Side-chain substitutions in a nanobody against a tRNA 2-thiouridine-synthesizing protein

The target is the tRNA 2-thiouridine-synthesizing protein of Pseudoalteromonas ulvae.

Target sequence: MTLHIISKTSQHVPLDKIKPIVSSNDTVLLIADACYDFARYQQINSQQLLLLAPDATARLSTDDLAQLNTITHSQWVELTLTHQQIISW

Starting nanobody, numbered sequentially rather than by an antibody scheme: QVQLVESGGGLVQPGGSLRLSCAASGSIFSVLFMGWYRQAPGKQRELVAHIFEDGRTYYADSVKGRFTISRDNAKNTVYLQMNSLKPEDTAVYYCNELREAEDSDDDGPPKLKLSWGQGTQVTVSS

The predicted pose of the binder on its target:
């Protein structure tokens, strides 16, 4: 299982580069400005899509947040301990 | 390989101040965040503060306004300034760093690794 951390909008990291590398057993975490593009990143076939809560709440509407799974900084560290690989985009 | 070494811990009275340092050694790689965690006896390790590569900071509610995280990129060092210390701040303080791993492929996306220091004891007591 791999944790994929995406920090940029899809203009800077083309989705066609990411999709082939992400497994259906992997986790995708959006941080920083990547949170703006959550809808495009939902196209990735991963086990789950997560957003870092401070970054998501700073960038997204309440209506968008209600449909998304957010995590705390402490939960992020736990993910790094439970995944065999961590990849940054 | 990166090694993290904490320093600056000690015994202080309530209301006192300490400044923790965490120096990173080894090859310079991309760092996503650096941070401080603490663990009191019989409790789980908890987040104190993070600082990201772009300078954004995050603090636990229990330390907001009293603690300040900062970094010196030239020295690869992160600091935690702790003011107005309380007995409940007593813990071993660990620094950590999420950074590009040494075995990252040049052609692929960077692989990251979470590294921890050995910890430094902070005791706040009369």
């Amino acid at each position: 299982m791999t944790l994929h951390i995406i920090s940029k909008t899809s203009q800077h990291v083309p989705l066609d580069k990411i999709k082939p590398i992400v497994s259906s057993n992997d986790t995708v975490l959006l941080i920083a400005d990547a949170c703006y593009d959550f809808a495009r990143y939902q196209q990735i076939n991963s086990q789950q899509l997560l957003l870092l809560a401070p970054d998501a709440t700073a960038r997204l509407s309440t209506d968008d947040l209600a449909q998304l799974n957010t995590i705390t900084h402490s939960q992020w560290v736990e993910l790094t301990l439970t995944h065999q690989q961590i990849i940054s985009w | 390989q990166v090694q993290l070494v904490e320093s600056g811990g000690g015994l202080v009275q309530p209301g006192g101040s300490l400044r923790l340092s965490c120096a990173a050694s080894g090859s310079i790689f991309s760092v996503l965040f650096m941070g401080w965690y603490r663990q009191a006896p019989g409790k789980q390790r908890e987040l104190v503060a993070h600082i990201f590569e772009d300078g954004r900071t995050y603090y636990a509610d229990s330390v907001k306004g009293r603690f300040t995280i900062s970094r010196d990129n030239a020295k690869n060092t992160v600091y935690l300034q702790m003011n107005s210390l309380k007995p409940e701040d007593t813990a071993v303080y660990y620094c950590n760093e999420l950074r590009e791993a040494e075995d990252s492929d040049d052609d692929g996306p960077p692989k990251l690794k979470l590294s921890w220091g050995q910890g430094t004891q902070v005791t706040v007591s009369s």

All structures and binding effects described here are computed, and none has been measured in the laboratory.

Round 1. The starting design, the first template, receives L32F in CDR1 and P110A in CDR3. Leu32 rests against target Ile5, Ile31 and Trp76, while Pro110 forms a backbone hydrogen bond with target Ser88. The pair is predicted to improve binding and is carried forward. Phe32 keeps only the Trp76 contact, and Ala110 preserves the backbone bond. Among other shifts, binder Phe33 moves from target Trp76 to Thr80, and framework Tyr37 gains a hydrogen bond to target Glu78 and a contact with Leu81. The benefit may come from this resettling along the target helix, but neither substitution can be credited alone.

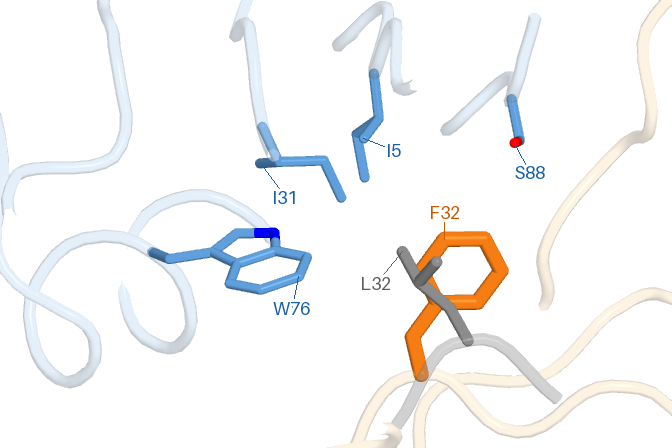
L32F beside target Ile5, Ile31, Trp76 and Ser88, with the old side chain gray, the new one orange and the target's residues blue. The close-ups each come from a single predicted structure, whose polar contacts are dashed; only those that persist from model to model count as bonds in the text.

Round 2. S30R replaces a CDR1 serine that has no lasting contact with the target. The substitution is computed to be strongly favorable and joins the template. Arg30 brushes target Ser7 and Ser88, and binder Tyr37 now also lies against target Glu78, while binder Pro109 leaves target Ile87. Arginine can probably reach polar groups too distant for serine, although such light contacts do not fully explain so large a gain.

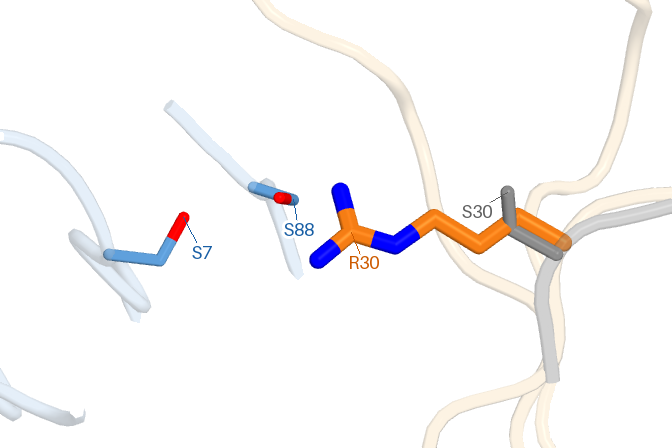
S30R with target Ser7 and Ser88.

Round 3. R56A in CDR2 is combined with G108Y and P109S in CDR3. Arg56 forms a salt bridge with target Asp55 and touches His73, Gly108 has no steady partner, and Pro109 lies on target Trp89. Together the changes are expected to help, and all three enter the template. Ala56 gives up the salt bridge but still meets His73, Ser109 stays on Trp89, and binder Phe32 gains target Ile31. Tyr108 spreads across target Pro14, Lys17 and Trp89. A ring covering this largely nonpolar patch is a plausible source of the gain, though this round does not separate the three effects.

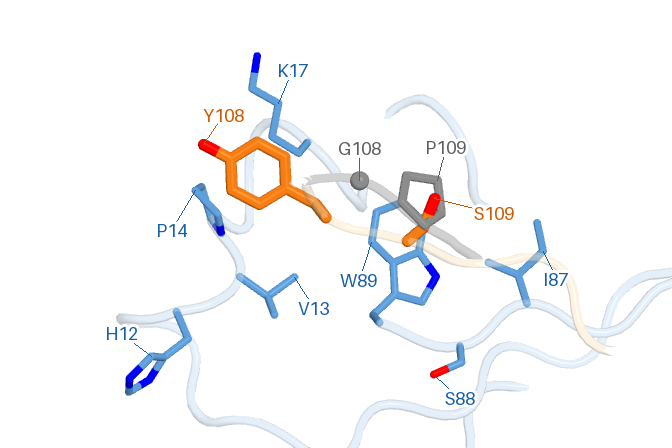
G108Y and P109S with target residues including Pro14, Lys17, Ile87 and Trp89.

Round 4. R30T shortens the CDR1 arginine, which in the current template hydrogen-bonds to target Ser7. The change is predicted to be harmful, so Arg30 stays. Thr30 makes no sustained contact, and binder Phe32 loses target Ile31. Like the original serine, threonine appears too short to reach the target loop.

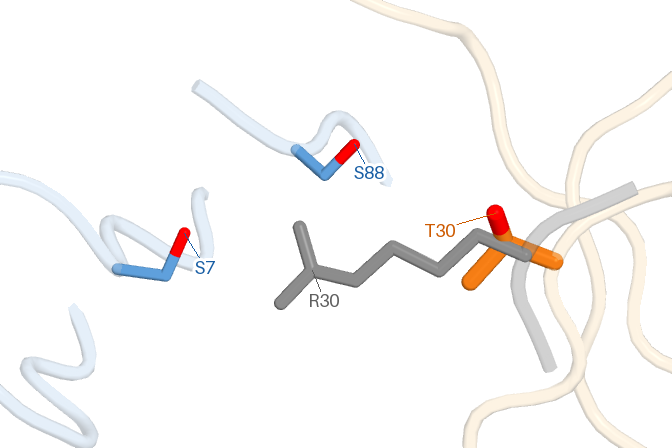
R30T near target Ser7 and Ser88.

Round 5. F32M, H50I and S109Q alter one residue in each CDR. Phe32 touches target Ile31, Trp76 and Ser88, His50 touches target Val77, and Ser109 touches target Trp89. This set is predicted to impair binding severely and is dropped. Met32 contacts target Ile5 and Trp76, Ile50 remains on Val77, and Gln109 adds target Ile87. Binder Tyr37, however, parts from target Glu78, as does binder Leu114 from target Thr80. The new shapes may disturb how the nanobody sits on the helix, but the responsibility cannot be divided among them.

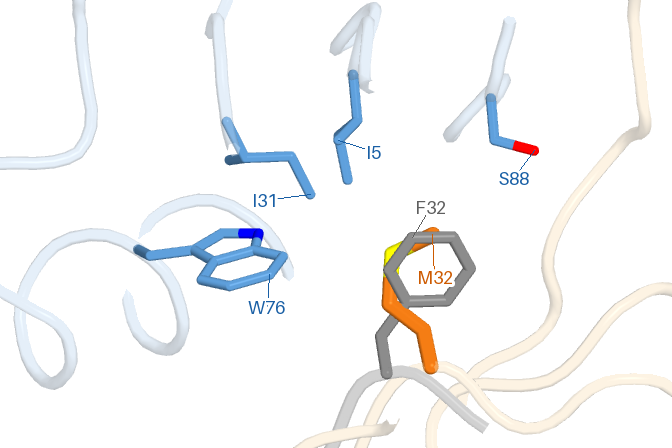
F32M among target Ile5, Ile31, Trp76 and Ser88.

Round 6. F52Y and Y58H change two CDR2 rings facing the target helix, where Phe52 covers His73, Trp76 and Val77 and Tyr58 rests on Ser74. The pair is computed to be highly unfavorable, and the template stands. Tyr52 loses Trp76, His58 only grazes Ser74, and binder Tyr37 separates from target Glu78 and Leu81. An added hydroxyl may fit poorly in the mostly nonpolar site around position 52, though the smaller ring at 58 could also contribute.

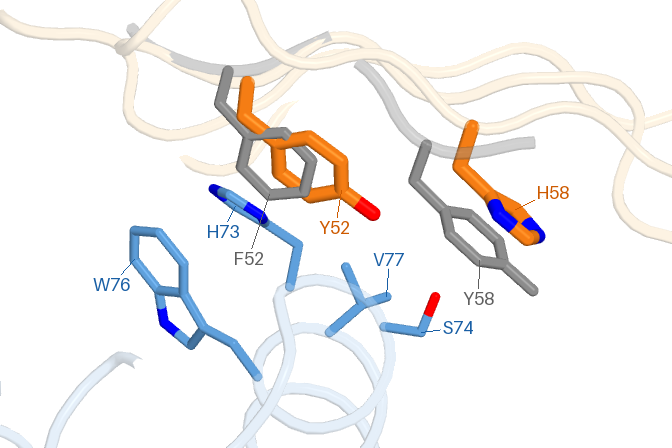
F52Y and Y58H with target His73, Ser74, Trp76 and Val77.

Round 7. In CDR1, F32L restores the starting leucine and F33Y adds a hydroxyl to its neighbor. Phe32 contacts target Ile31, Trp76 and Ser88, and Phe33 lies over target Val77 and Thr80. The combination is expected to hurt and is not kept. Leu32 touches only Trp76. Tyr33 retains its partners and hydrogen-bonds to Thr80, and binder Glu100 bonds to target Ser88, but binder Tyr37 loses target Val77 and Glu78. The new hydrogen bonds apparently fail to repay what is lost at positions 32 and 37.

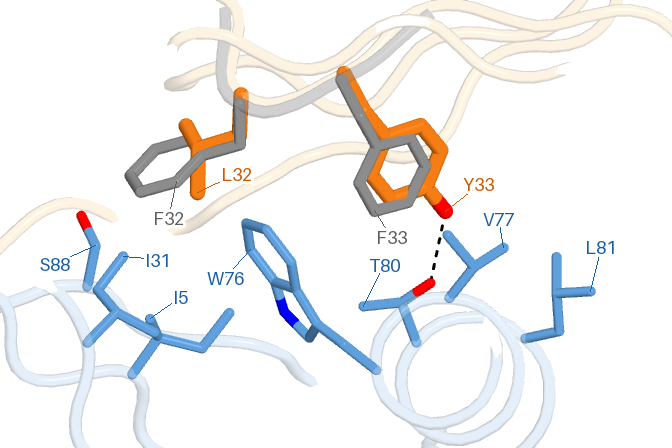
F33Y and F32L with target residues including Ile31, Trp76, Val77 and Thr80.

Round 8. F52L, made alone, replaces the CDR2 ring that spans target His73, Trp76 and Val77. It is predicted to be very harmful, and Phe52 is retained. Leu52 reaches only His73. Binder His50 and Tyr58 also settle on that histidine, while framework Tyr37 and Leu47 lose target Glu78 and Val77, respectively. Hydrophobic character alone seems insufficient here: a broad, flat ring probably bridges the helix surface in a way that branched leucine cannot.

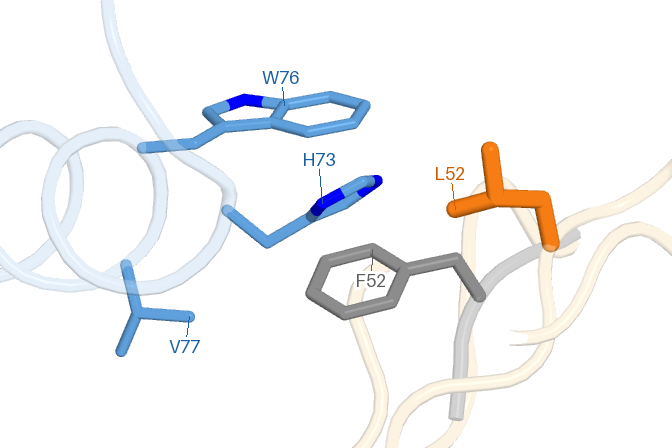
F52L beside target His73, Trp76 and Val77.

Round 9. Y58D puts a small acid in place of the CDR2 tyrosine that leans on target Ser74. The substitution is predicted to be harmless but brings no clear gain, so the template keeps Tyr58. Asp58 touches target His73 and Ser74 and hydrogen-bonds to the latter. A polar contact can apparently stand in for the ring at this hydrophilic spot.

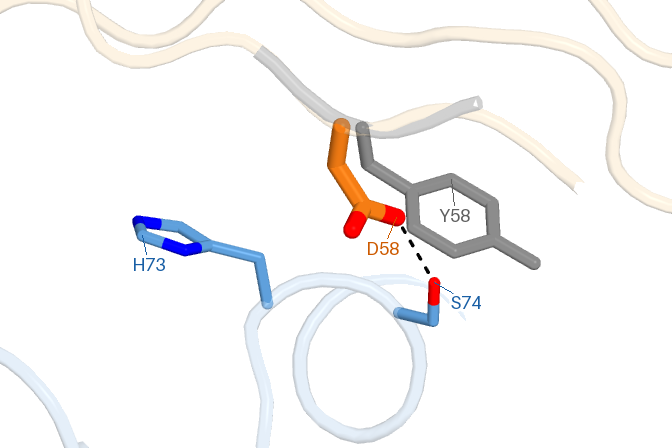
Y58D with target His73 and Ser74.

Round 10. F33L removes the CDR1 ring lying on target Val77 and Thr80. The result is computed to be strongly unfavorable and is set aside. Leu33 scarcely reaches either residue. Binder Leu98 gains target Thr80 and Ile86, but binder Phe32 loses target Ile31, and binder Tyr37 loses Val77 and its hydrogen bond to target Glu78. The phenyl ring likely both covers the helix and supports the contacts around it.

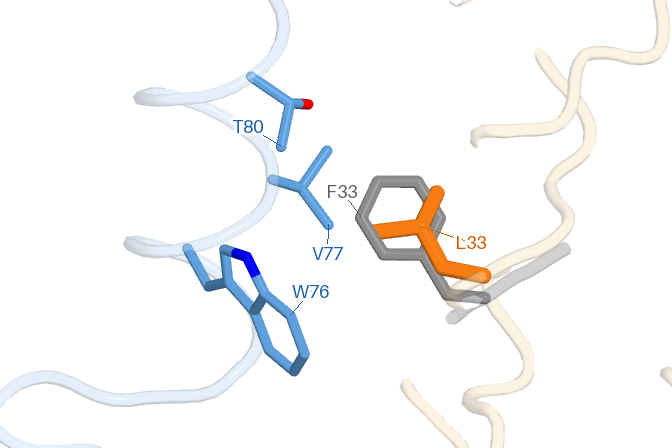
F33L near target Trp76, Val77 and Thr80.

Round 11. Y108D introduces a negative charge in CDR3, where tyrosine covers target Pro14, Lys17 and Trp89. It is predicted to impair binding, and Tyr108 remains. Asp108 forms a salt bridge with Lys17 but abandons Pro14 and Trp89. The ion pair, which must compete with water, seems worth less than the surface the ring buries. This supports a role for Tyr108 in the gain of round 3.

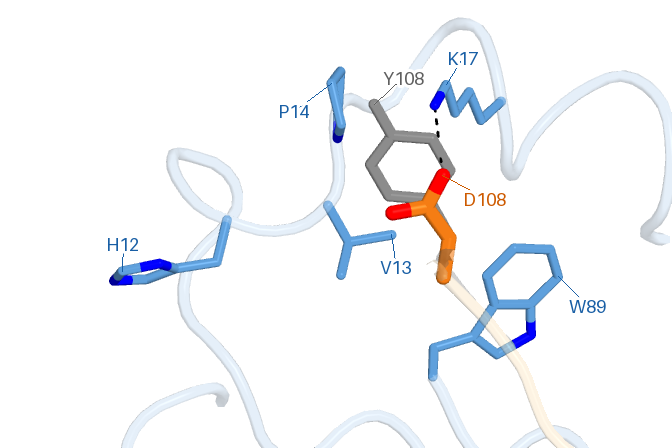
Y108D with target His12, Val13, Pro14, Lys17 and Trp89.

Round 12. F33Y in CDR1 accompanies Y108V and A110T in CDR3. Phe33 meets target Val77 and Thr80, Tyr108 meets target Pro14, Lys17 and Trp89, and Ala110 pairs with the backbone of target Ser88. The three together are expected to hurt, leaving the template unchanged. Thr110 keeps the backbone bond, whereas Val108 falls short of Pro14. Tyr33 again bonds to Thr80 as binder Tyr37 loses target Val77 and Glu78. Both that trade and the reduced coverage at 108 may be costly.

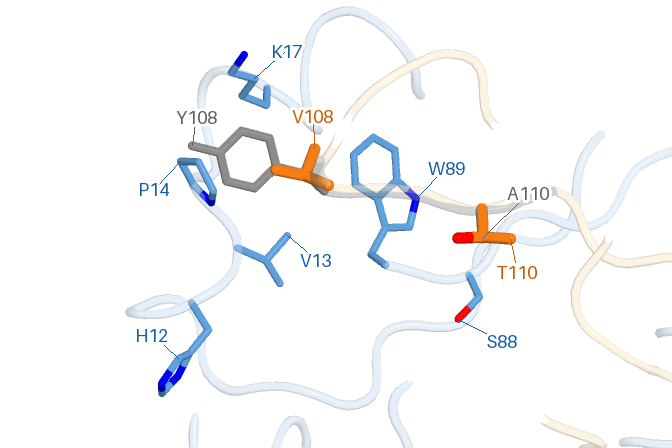
Y108V and A110T with target residues including Pro14, Lys17, Ser88 and Trp89.

Round 13. F32Y and F33Y add hydroxyls to adjacent CDR1 rings, and S109M lengthens a CDR3 side chain. Phe32 sits against target Ile31, Trp76 and Ser88, Phe33 against target Val77 and Thr80, and Ser109 against target Trp89. The variant is computed to be unfavorable and is discarded. Tyr32 hydrogen-bonds to Ser88, Tyr33 to Thr80 and binder Asp54 to target His73, while Met109 adds target Ile87. Yet binder Tyr37 once more loses target Val77 and Glu78. The recurrence suggests that Tyr33 disturbs this framework contact, although F33Y is never examined alone.

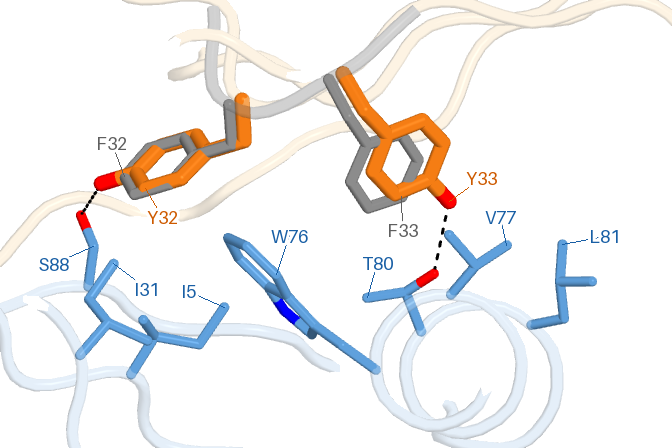
F32Y and F33Y with target residues including Ile31, Trp76, Val77, Thr80 and Ser88.

Round 14. F52L and Y58W in CDR2 are joined by Y108Q in CDR3. Phe52 contacts target His73, Trp76 and Val77, Tyr58 contacts target Ser74, and Tyr108 contacts target Pro14, Lys17 and Trp89. Predicted to impair binding greatly, the set is not adopted. Leu52 loses Val77, Trp58 only skims His73 and Ser74, and Gln108 keeps just Lys17. Binder Tyr37 also releases target Glu78. Round 8 suggests that F52L could account for much of the damage, and thinner contact at 108 may add to it.

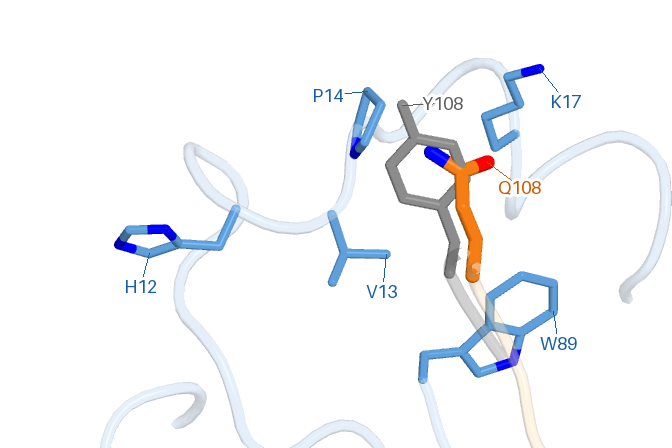
Y108Q beside target His12, Val13, Pro14, Lys17 and Trp89.

Round 15. D54S removes a CDR2 negative charge that lies near the likewise negative target Asp55. The effect is computed to be neutral, and the template keeps Asp54. Ser54 lightly touches target His73, and binder Phe33 gains target Trp76. The repulsion between the two acids is presumably weak, perhaps because water screens it.

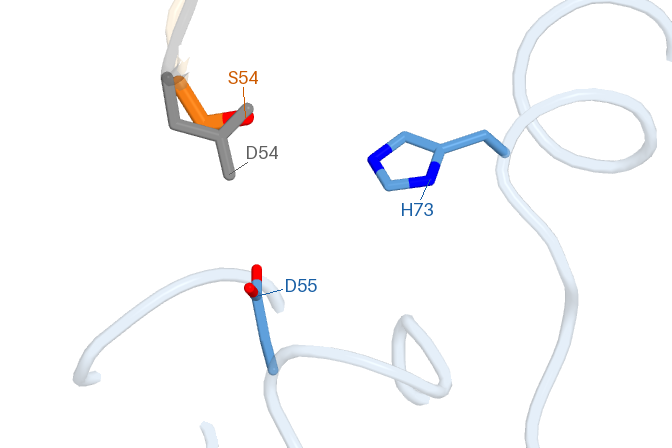
D54S with target Asp55 and His73.

Round 16. R30Y in CDR1 is paired with A110P, a return to the starting CDR3 proline. Arg30 hydrogen-bonds to target Ser7, and Ala110 to the backbone of target Ser88. The pair is expected to hurt badly and is rejected. Tyr30 finds no stable partner. Pro110 maintains the backbone bond, but binder Phe32 loses Ser88 and binder Tyr37 loses target Glu78. Removal of the arginine probably explains part of the decline, as in round 4, and proline's rigidity may contribute.

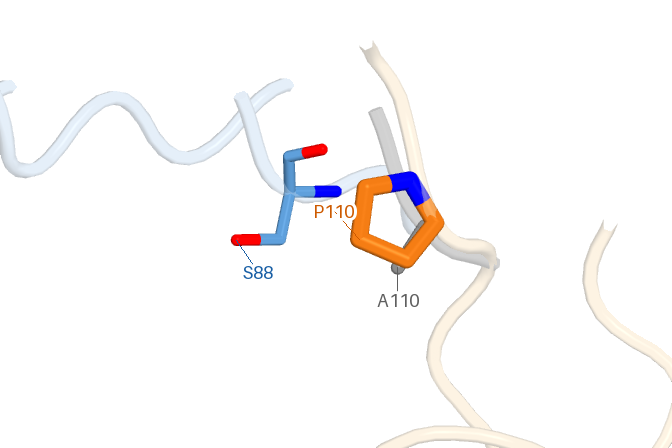
A110P next to target Ser88.

Round 17. F52W enlarges the CDR2 ring that rests on target His73, Trp76 and Val77. The substitution is predicted to be harmful, though less so than leucine, and is not carried forward. Trp52 touches the same residues, so the contacts do not explain the loss. The bulkier indole may simply fit less comfortably than a phenyl ring.

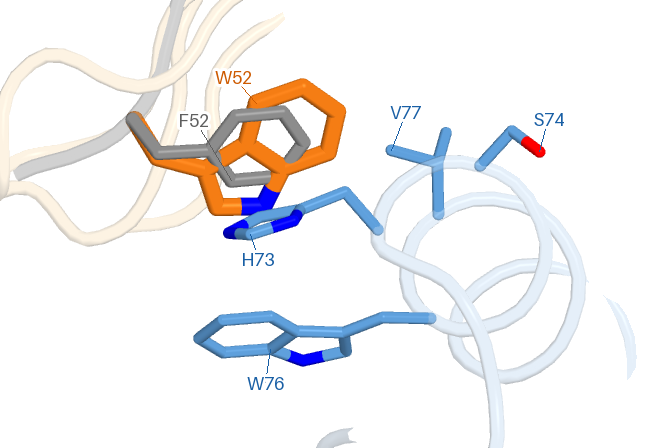
F52W with target His73, Ser74, Trp76 and Val77.

The best design is the template reached in round 3. It carries S30R, L32F, R56A, G108Y, P109S and P110A, and is predicted to bind far better than the starting nanobody, with a confidently modelled interface.

Final sequence: QVQLVESGGGLVQPGGSLRLSCAASGSIFRVFFMGWYRQAPGKQRELVAHIFEDGATYYADSVKGRFTISRDNAKNTVYLQMNSLKPEDTAVYYCNELREAEDSDDDYSAKLKLSWGQGTQVTVSS

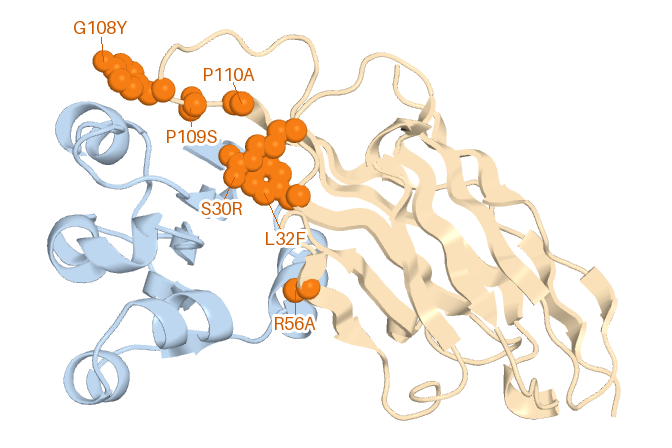
The final complex, with the target pale blue, the binder pale orange and the side chains that differ from the start as orange spheres.

The predictions favor a binder that covers the target helix from His73 to Leu81 with closely fitting aromatic rings. Phenylalanine is preferred at binder positions 33 and 52, and the best design also has it at 32, against target Ile31 and Trp76, although that position is only varied alongside others. Framework Tyr37 is best left in reach of target Glu78, since every large predicted setback includes the loss of their hydrogen bond. Binder Leu47, His50, Leu114 and Trp116 add further contacts along the helix.

Away from the helix, the predictions favor a long hydrogen-bond donor, arginine, at binder position 30 to reach target Ser7, and a broad ring, tyrosine, at 108 to cover target Pro14, Lys17 and Trp89. Binder residues 110 and 112 pair through their backbones with the target strand at Ser88 and Ile86. There is more latitude in parts of CDR2, where Ser54 and Asp58 are tolerated and the best design does without the salt bridge from position 56.

The changes to avoid, by these predictions, are leucine at binder position 33 or 52, a larger ring at 52, a short side chain at 30, and an acid in place of the ring at 108. Hydroxyls added at 32, 33 or 52 occur only in unfavorable combinations. On this surface, a new hydrogen bond or salt bridge is not expected to help when it comes at the cost of existing packing.